User: The site on this target, Protein yippee-like from Pneumocystis, features a loop tryptophan. How does the starting minibinder meet it?

Target: MKEVSLKDFNSYFCICGEYSLSISTDLKNLPKRQYDNALIVNKTKHTFRITFIKQPEPLILERENGYEKRWMYTCRRCELWLAYELQGVETAKNYLYIISKALISEPFAIS

Starting binder: QEFLFAKERFKGLSLKEAIRIALKSGKLPKRQKKFFRRYLKNKKISDENALVILEQFVYIYFIR

Modelled complex:
Amino acid sequence: MKEVSLKDFNSYFCICGEYSLSISTDLKNLPKRQYDNALIVNKTKHTFRITFIKQPEPLILERENGYEKRWMYTCRRCELWLAYELQGVETAKNYLYIISKALISEPFAIS
Amino acid sequence: QEFLFAKERFKGLSLKEAIRIALKSGKLPKRQKKFFRRYLKNKKISDENALVILEQFVYIYFIR
Repeated sequence: MKEVSLKDFNSYFCICGEYSLSISTDLKNLPKRQYDNALIVNKTKHTFRITFIKQPEPLILERENGYEKRWMYTCRRCELWLAYELQGVETAKNYLYIISKALISEPFAIS
Repeated sequence: QEFLFAKERFKGLSLKEAIRIALKSGKLPKRQKKFFRRYLKNKKISDENALVILEQFVYIYFIR
């Protein structure tokens, strides 16, 4: 009997209620990016599905020693930022960064 | 510099007052405006969830 795969497959929703992410692990198990506490999804380690929409133009953030390019993902319904990738498609190929504060585990929690 | 002033005016304001400023800006997507209006009417939207949207709004205006 294998308990792990089904127990660890979780769905997450935008705070507006829109279905946004399903992933083969609990988000709490993901490492956090120290800079902004975004959750780090290694695409080679996890099976996941997303509905949020990658924006074509990068956001340029000023950092202490330079600049950071982020390709933001927005909720398909309310356009809230839910995730981002760094330095374009090729550089972000293996990693997706989740803005965990913008996601909830139960769509009914917004009510 | 005007966005910096708006950010400074958020200090010391209630969450509801800051949200009213965000609503008047004309910069919020339609469904985020609806979300804030529901929050102001006490429609079962937590302070924490409203703050997530407000923090992104402040970030956008401060950087952009």

Expert: The binder's fourth helix lies against that tryptophan, Trp81, and the target's Leu80 and Ile15, while its third helix meets the target's Arg77 and Cys78. All structures and binding outcomes here come from computation, not experiment. Each variant is compared with the parent sequence, the best design so far.

User: What do the binder mutations Lys43→Tyr and Glu55→Ala do?

Expert: Neither original residue steadily touches the target, yet predicted binding is reduced. The replacements make no steady contact either, but the pose shifts and binder Gln32 loses its hydrogen bond to the backbone of target Cys78.

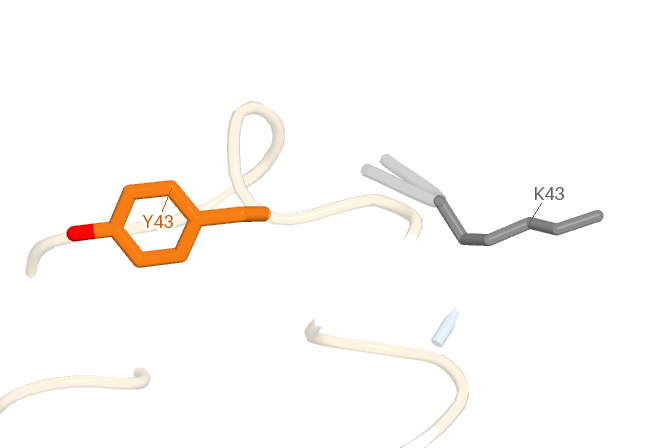
Lys43→Tyr, with the old binder overlaid on the new pose and the old side chain gray, the new orange; target residues, blue in close-ups, are too distant to appear. Dashes in these pictures mark polar contacts in a single prediction; the description keeps to bonds found in a majority of the models.

User: And Arg31→Leu, Gln32→Trp and Lys44→Gly?

Expert: Arg31 rests on target Arg77 and Cys78, Gln32 bonds to Cys78, and Lys44 grazes the target's tail. The modelled interface deteriorates. Trp32 keeps the bond and reaches target Leu80, but binder Pro29 and Ile53 lose contacts. No single mutation can be blamed.

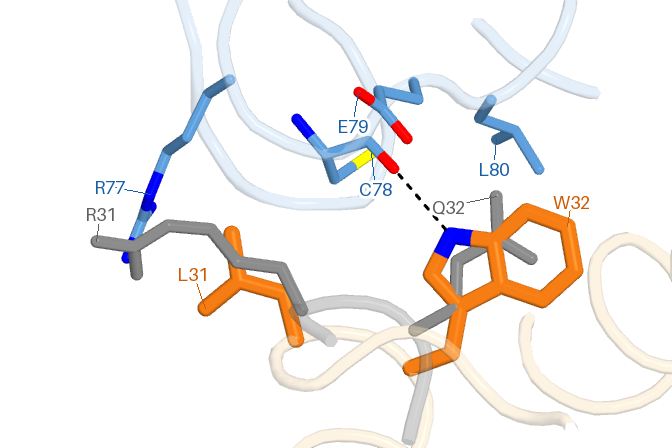
Arg31→Leu and Gln32→Trp beside target Arg77, Cys78, Glu79 and Leu80.

User: What about Phe35→Asn?

Expert: Phe35 sits against target Ile15. Predicted affinity falls sharply, and no reliable pose emerges. A small polar amide is probably poor cover for that hydrophobic side chain.

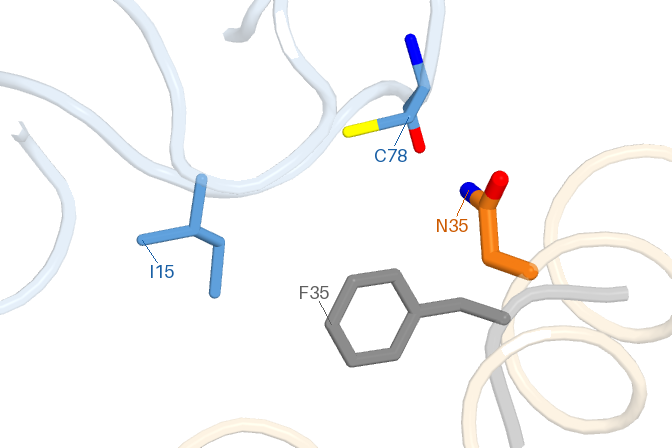
Phe35→Asn overlaid on the parent's pose, near target Ile15 and Cys78.

User: Suppose Gln32→Trp comes with Ile60→Arg?

Expert: Gln32 bonds to target Cys78, and Ile60 touches target Trp81. Predicted binding is essentially unchanged, so the parent stays. Trp32 adds target Leu80 and Arg60 bonds to the backbone of target Glu79, but lost packing at binder Pro29 and Val52 may offset this.

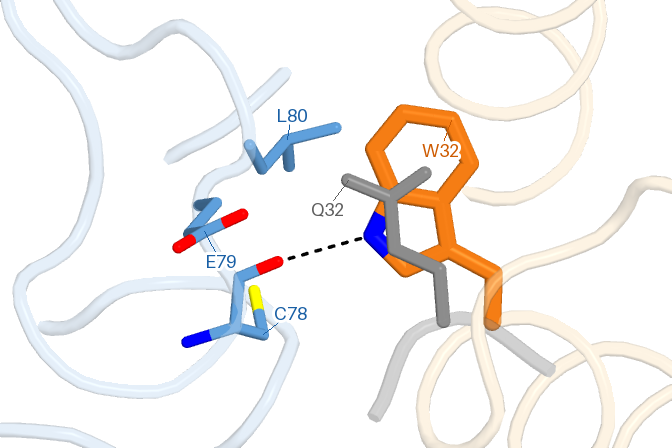
Gln32→Trp near target Cys78, Glu79 and Leu80.

User: How do Phe35→Tyr and Gln56→Tyr fare?

Expert: Phe35 meets target Ile15; Gln56 lies on target Leu80 and Trp81, hydrogen-bonding to the latter's backbone. The pair is predicted to impair binding severely, leaving no dependable pose. A ring at 56 might crowd the site, though the added hydroxyl at 35 could also be responsible.

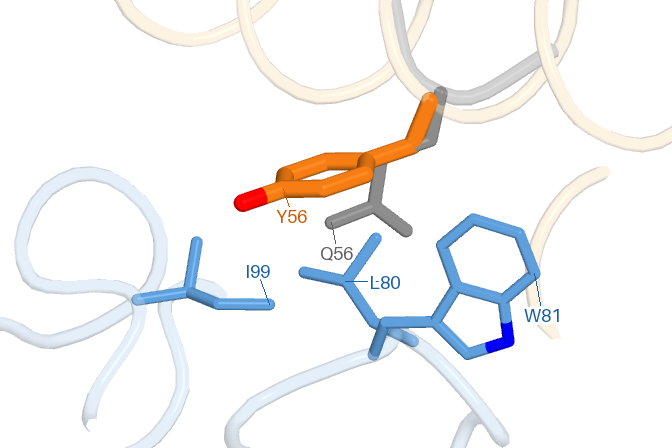
Gln56→Tyr overlaid on the parent's pose, near target Leu80, Trp81 and Ile99.

User: And Lys34→Arg with Ile60→Arg?

Expert: Lys34 has no steady partner, while Ile60 rests on target Trp81. Predicted binding is improved, and this becomes the parent sequence. Arg60 stays on Trp81 and Arg34 remains free. The pose shifts, letting binder Glu2 and Glu48 form salt bridges with target Lys101, a plausible source of the gain.

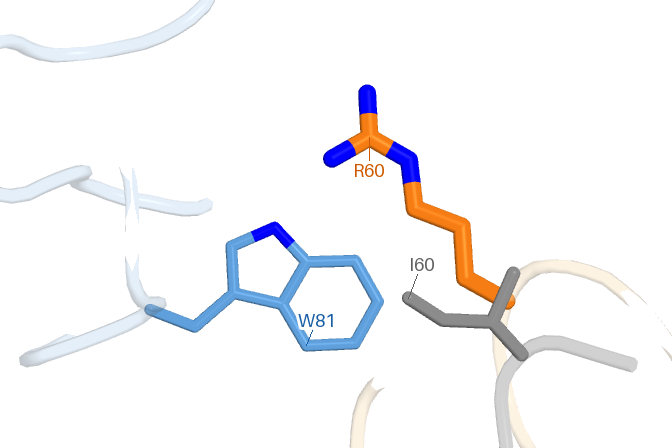
Ile60→Arg against target Trp81.

User: What happens with Arg31→Leu and Glu55→Asn?

Expert: Arg31 touches target Cys78 and the like-charged Arg77; Glu55 has no steady contact. Predicted affinity falls. Leu31 keeps both contacts without the repulsion, but binder Glu48 loses its salt bridge.

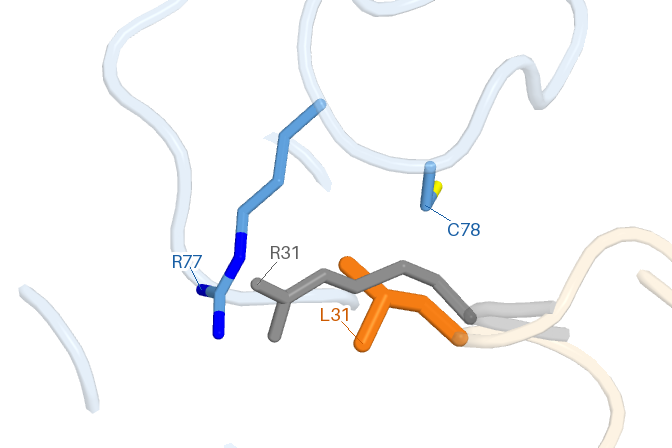
Arg31→Leu beside target Arg77 and Cys78.

User: What of Glu8→Arg with Gln32→Trp?

Expert: Glu8 lies off the interface, and Gln32 bonds to target Cys78. The modelled interface deteriorates. Trp32 again reaches target Leu80, but the salt bridges to target Lys101 disappear, which may outweigh that packing.

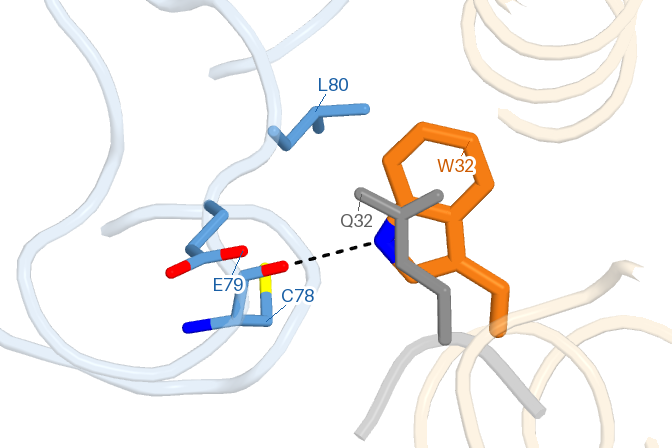
Gln32→Trp alongside target Cys78, Glu79 and Leu80.

User: And Ile53→Thr?

Expert: Ile53 nestles against target Ile15 and Leu80. Predicted binding is greatly reduced, with no trustworthy pose. Threonine is also branched, but it is smaller, and its hydroxyl likely suits this greasy patch poorly.

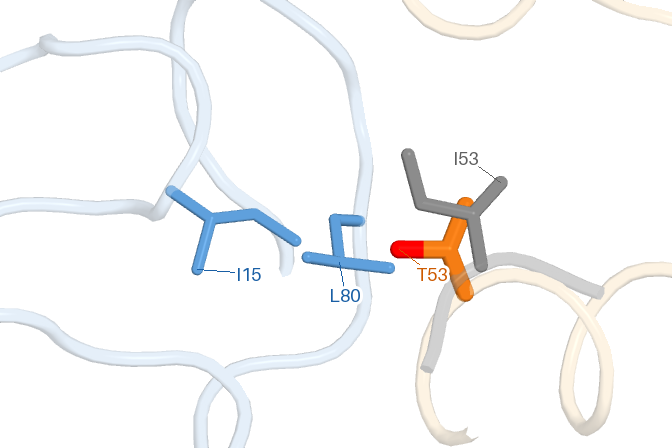
Ile53→Thr near target Ile15 and Leu80.

User: What does Arg31→Leu do alone?

Expert: Arg31 lies on target Arg77 and Cys78, and replacing it is predicted to impair binding. Leu31 holds those contacts, yet the distant salt bridges to target Lys101 vanish. Local contacts don't explain this; arginine may help maintain the pose.

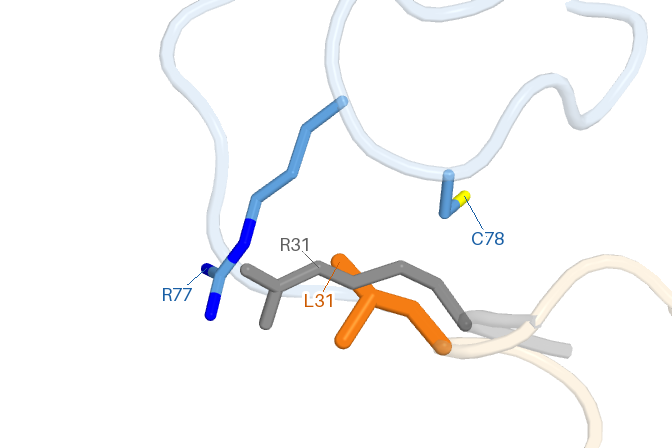
Arg31→Leu next to target Arg77 and Cys78.

User: How about Phe35→Leu, Glu48→Tyr and Val52→Leu?

Expert: In this parent, Phe35 only brushes target Ile15, Glu48 pairs with target Lys101, and Val52 touches target Ile15, Lys101 and Ala102. Predicted affinity falls. Leu35 packs against Ile15, but Tyr48 meets Lys101 without a charge, and Leu52 moves to target Leu80, which binder Ile53 leaves. Lost charge pairing and crowding could both contribute.

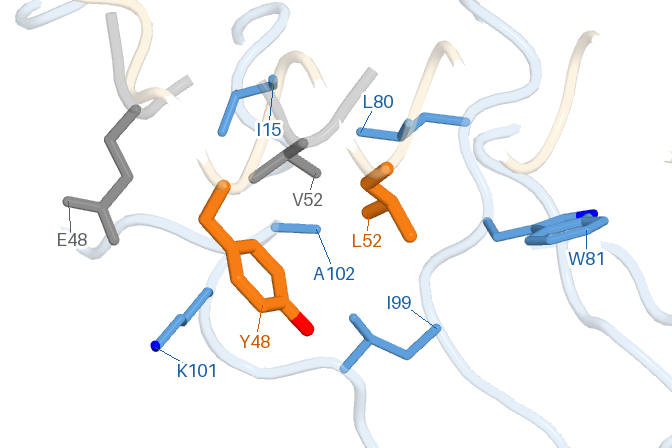
Val52→Leu and Glu48→Tyr amid target Ile15, Leu80, Lys101 and Ala102.

User: And Glu48→Asp?

Expert: Glu48 forms a salt bridge with target Lys101. The modelled interface deteriorates badly. Asp48 makes no steady contact, and binder Glu2 loses its bridge too. The charge is the same, so the shorter reach is the likely problem.

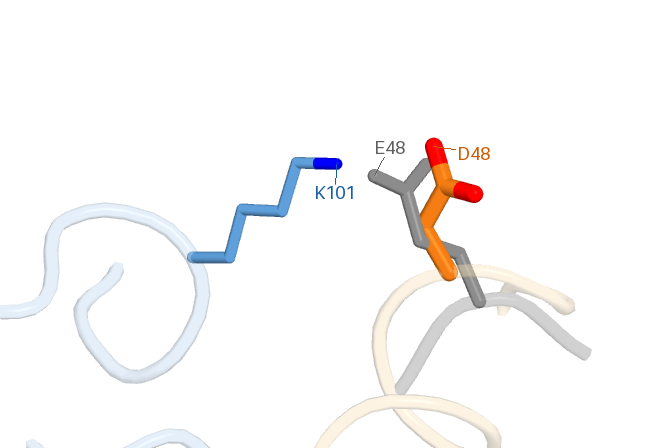
Glu48→Asp near target Lys101.

User: What about Ile53→Val?

Expert: Ile53 spans target Ile15 and Leu80. Predicted binding is reduced, though less than with threonine. Val53 retains only Leu80, and binder Val52 also slips off Ile15, suggesting that size matters here alongside hydrophobicity.

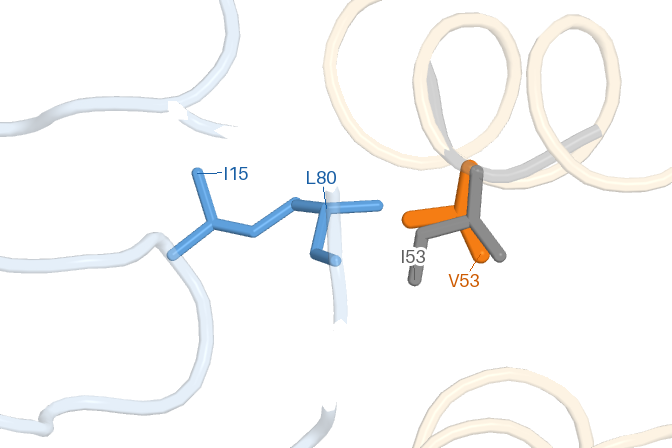
Ile53→Val by target Ile15 and Leu80.

User: And Tyr59→Phe?

Expert: Binder Tyr59 lies against the target's Leu59, Leu61 and Trp81. The modelled interface improves, making this the parent sequence. Phe59 keeps the same partners, and binder Arg38 picks up target Ser111. Shedding the hydroxyl probably suits these nonpolar surroundings.

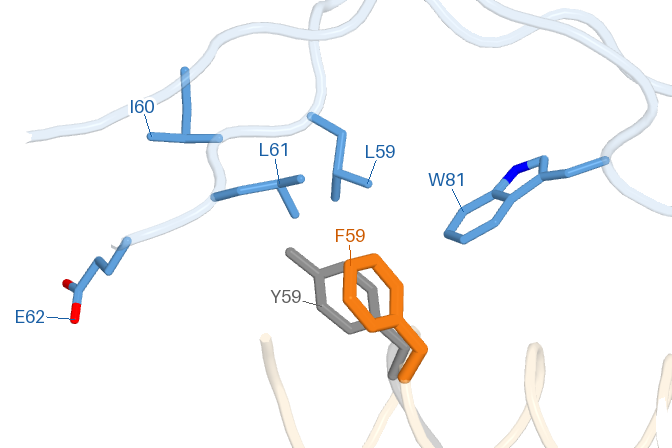
Tyr59→Phe among target residues including Leu59, Leu61 and Trp81.

User: What follows from Phe3→Tyr, Gln32→Trp and Phe62→Ile?

Expert: Only Gln32 has a steady target partner, Cys78. Predicted affinity falls. Trp32 packs against target Cys78 and Leu80, while Tyr3 and Ile62 stay clear. Contacts elsewhere are both gained and lost, leaving the cause uncertain.

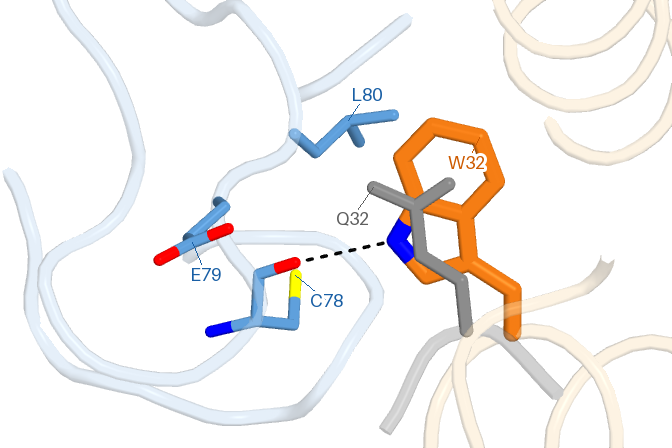
Gln32→Trp by target Cys78, Glu79 and Leu80.

User: And Glu8→Arg, Gln32→Trp and Phe35→Ile?

Expert: Glu8 has no steady contact, Gln32 bonds to target Cys78, and Phe35 touches target Ile15. The combination is predicted to improve binding and becomes the parent sequence. Trp32 keeps the bond and covers Cys78 and target Leu80, while Ile35 meets Ile15 and target Cys16. The pose shifts, and binder Gln1 and Glu2 hydrogen-bond to target Tyr35 and Asn37. The first two mutations fared worse on an earlier parent, so Ile35 may matter, but no variant isolates it.

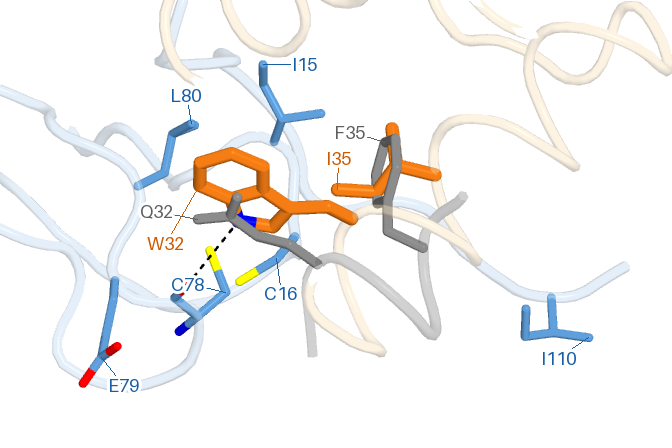
Gln32→Trp and Phe35→Ile near target Ile15, Cys16, Cys78 and Leu80.

User: What about Gln1→Leu with Glu48→Tyr?

Expert: Gln1 rests on target Tyr35, their backbones hydrogen-bonded, and Glu48 touches target Lys101. Predicted affinity falls steeply. Tyr48 still meets Lys101, but Leu1 lets go, and binder Glu2, Phe3 and Ile35 lose contacts. A loosened N-terminus or the missing charge could be responsible.

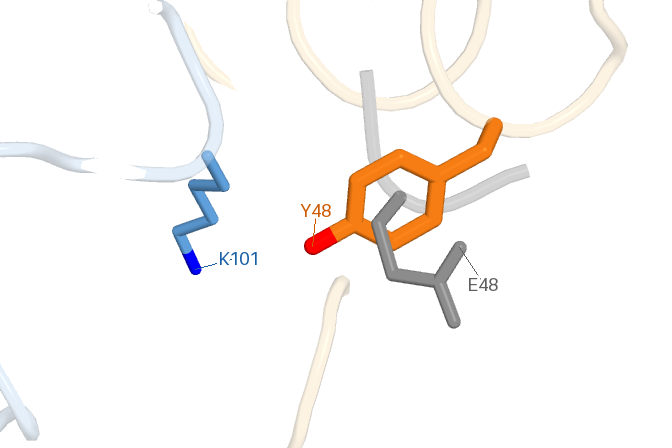
Glu48→Tyr beside target Lys101.

User: And Phe3→Met with Phe59→Arg?

Expert: Phe3 now touches target Lys101, and Phe59 covers the target's Leu59, Leu61 and Trp81. Predicted binding is reduced. Met3 makes no steady contact, Arg59 keeps only Trp81, and the N-terminal polar contacts break. A charged side chain probably suits the leucines poorly, though either mutation may contribute.

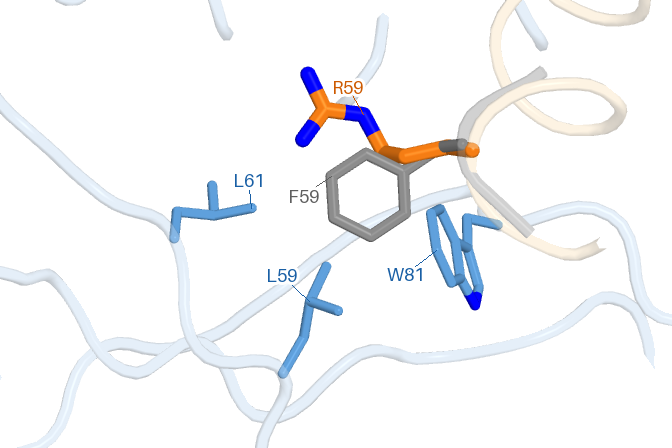
Phe59→Arg near target Leu59, Leu61 and Trp81.

User: Which design is best overall?

Expert: The one carrying Glu8→Arg, Gln32→Trp, Lys34→Arg, Phe35→Ile, Tyr59→Phe and Ile60→Arg. Its predicted binding is far better than the starting design's, and its interface is modelled with confidence.

Final binder: QEFLFAKRRFKGLSLKEAIRIALKSGKLPKRWKRIFRRYLKNKKISDENALVILEQFVFRYFIR

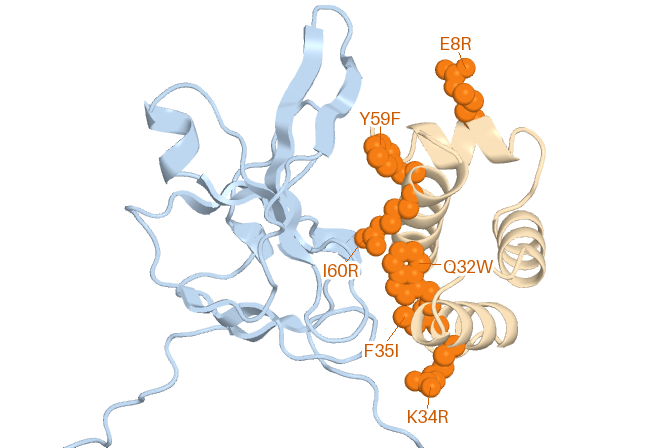
The final complex, with the target pale blue, the binder pale orange and the changed side chains as orange spheres.

User: So what does this target want from a binder?

Expert: The predictions favor hydrophobic cover: binder Ile53 on target Ile15 and Leu80, a nonpolar residue at 35 on Ile15, and Phe59 on the target's Leu59, Leu61 and Trp81. Binder Gln56 and Arg60 pack against Trp81 while bonding to that loop's backbone. Around target Lys101, the favored arrangement has binder Glu2, full-length Glu48 and compact Val52. Binder Arg31 is worth keeping despite its like-charged neighbor, whereas Trp32 appears in an improved design only in one combination.

The predictions argue against small polar residues at binder positions 35 and 53, and against shortening 48 or 53. Less certainly, since they come with other mutations, they disfavor tyrosine at 48 or 56 and arginine at 59.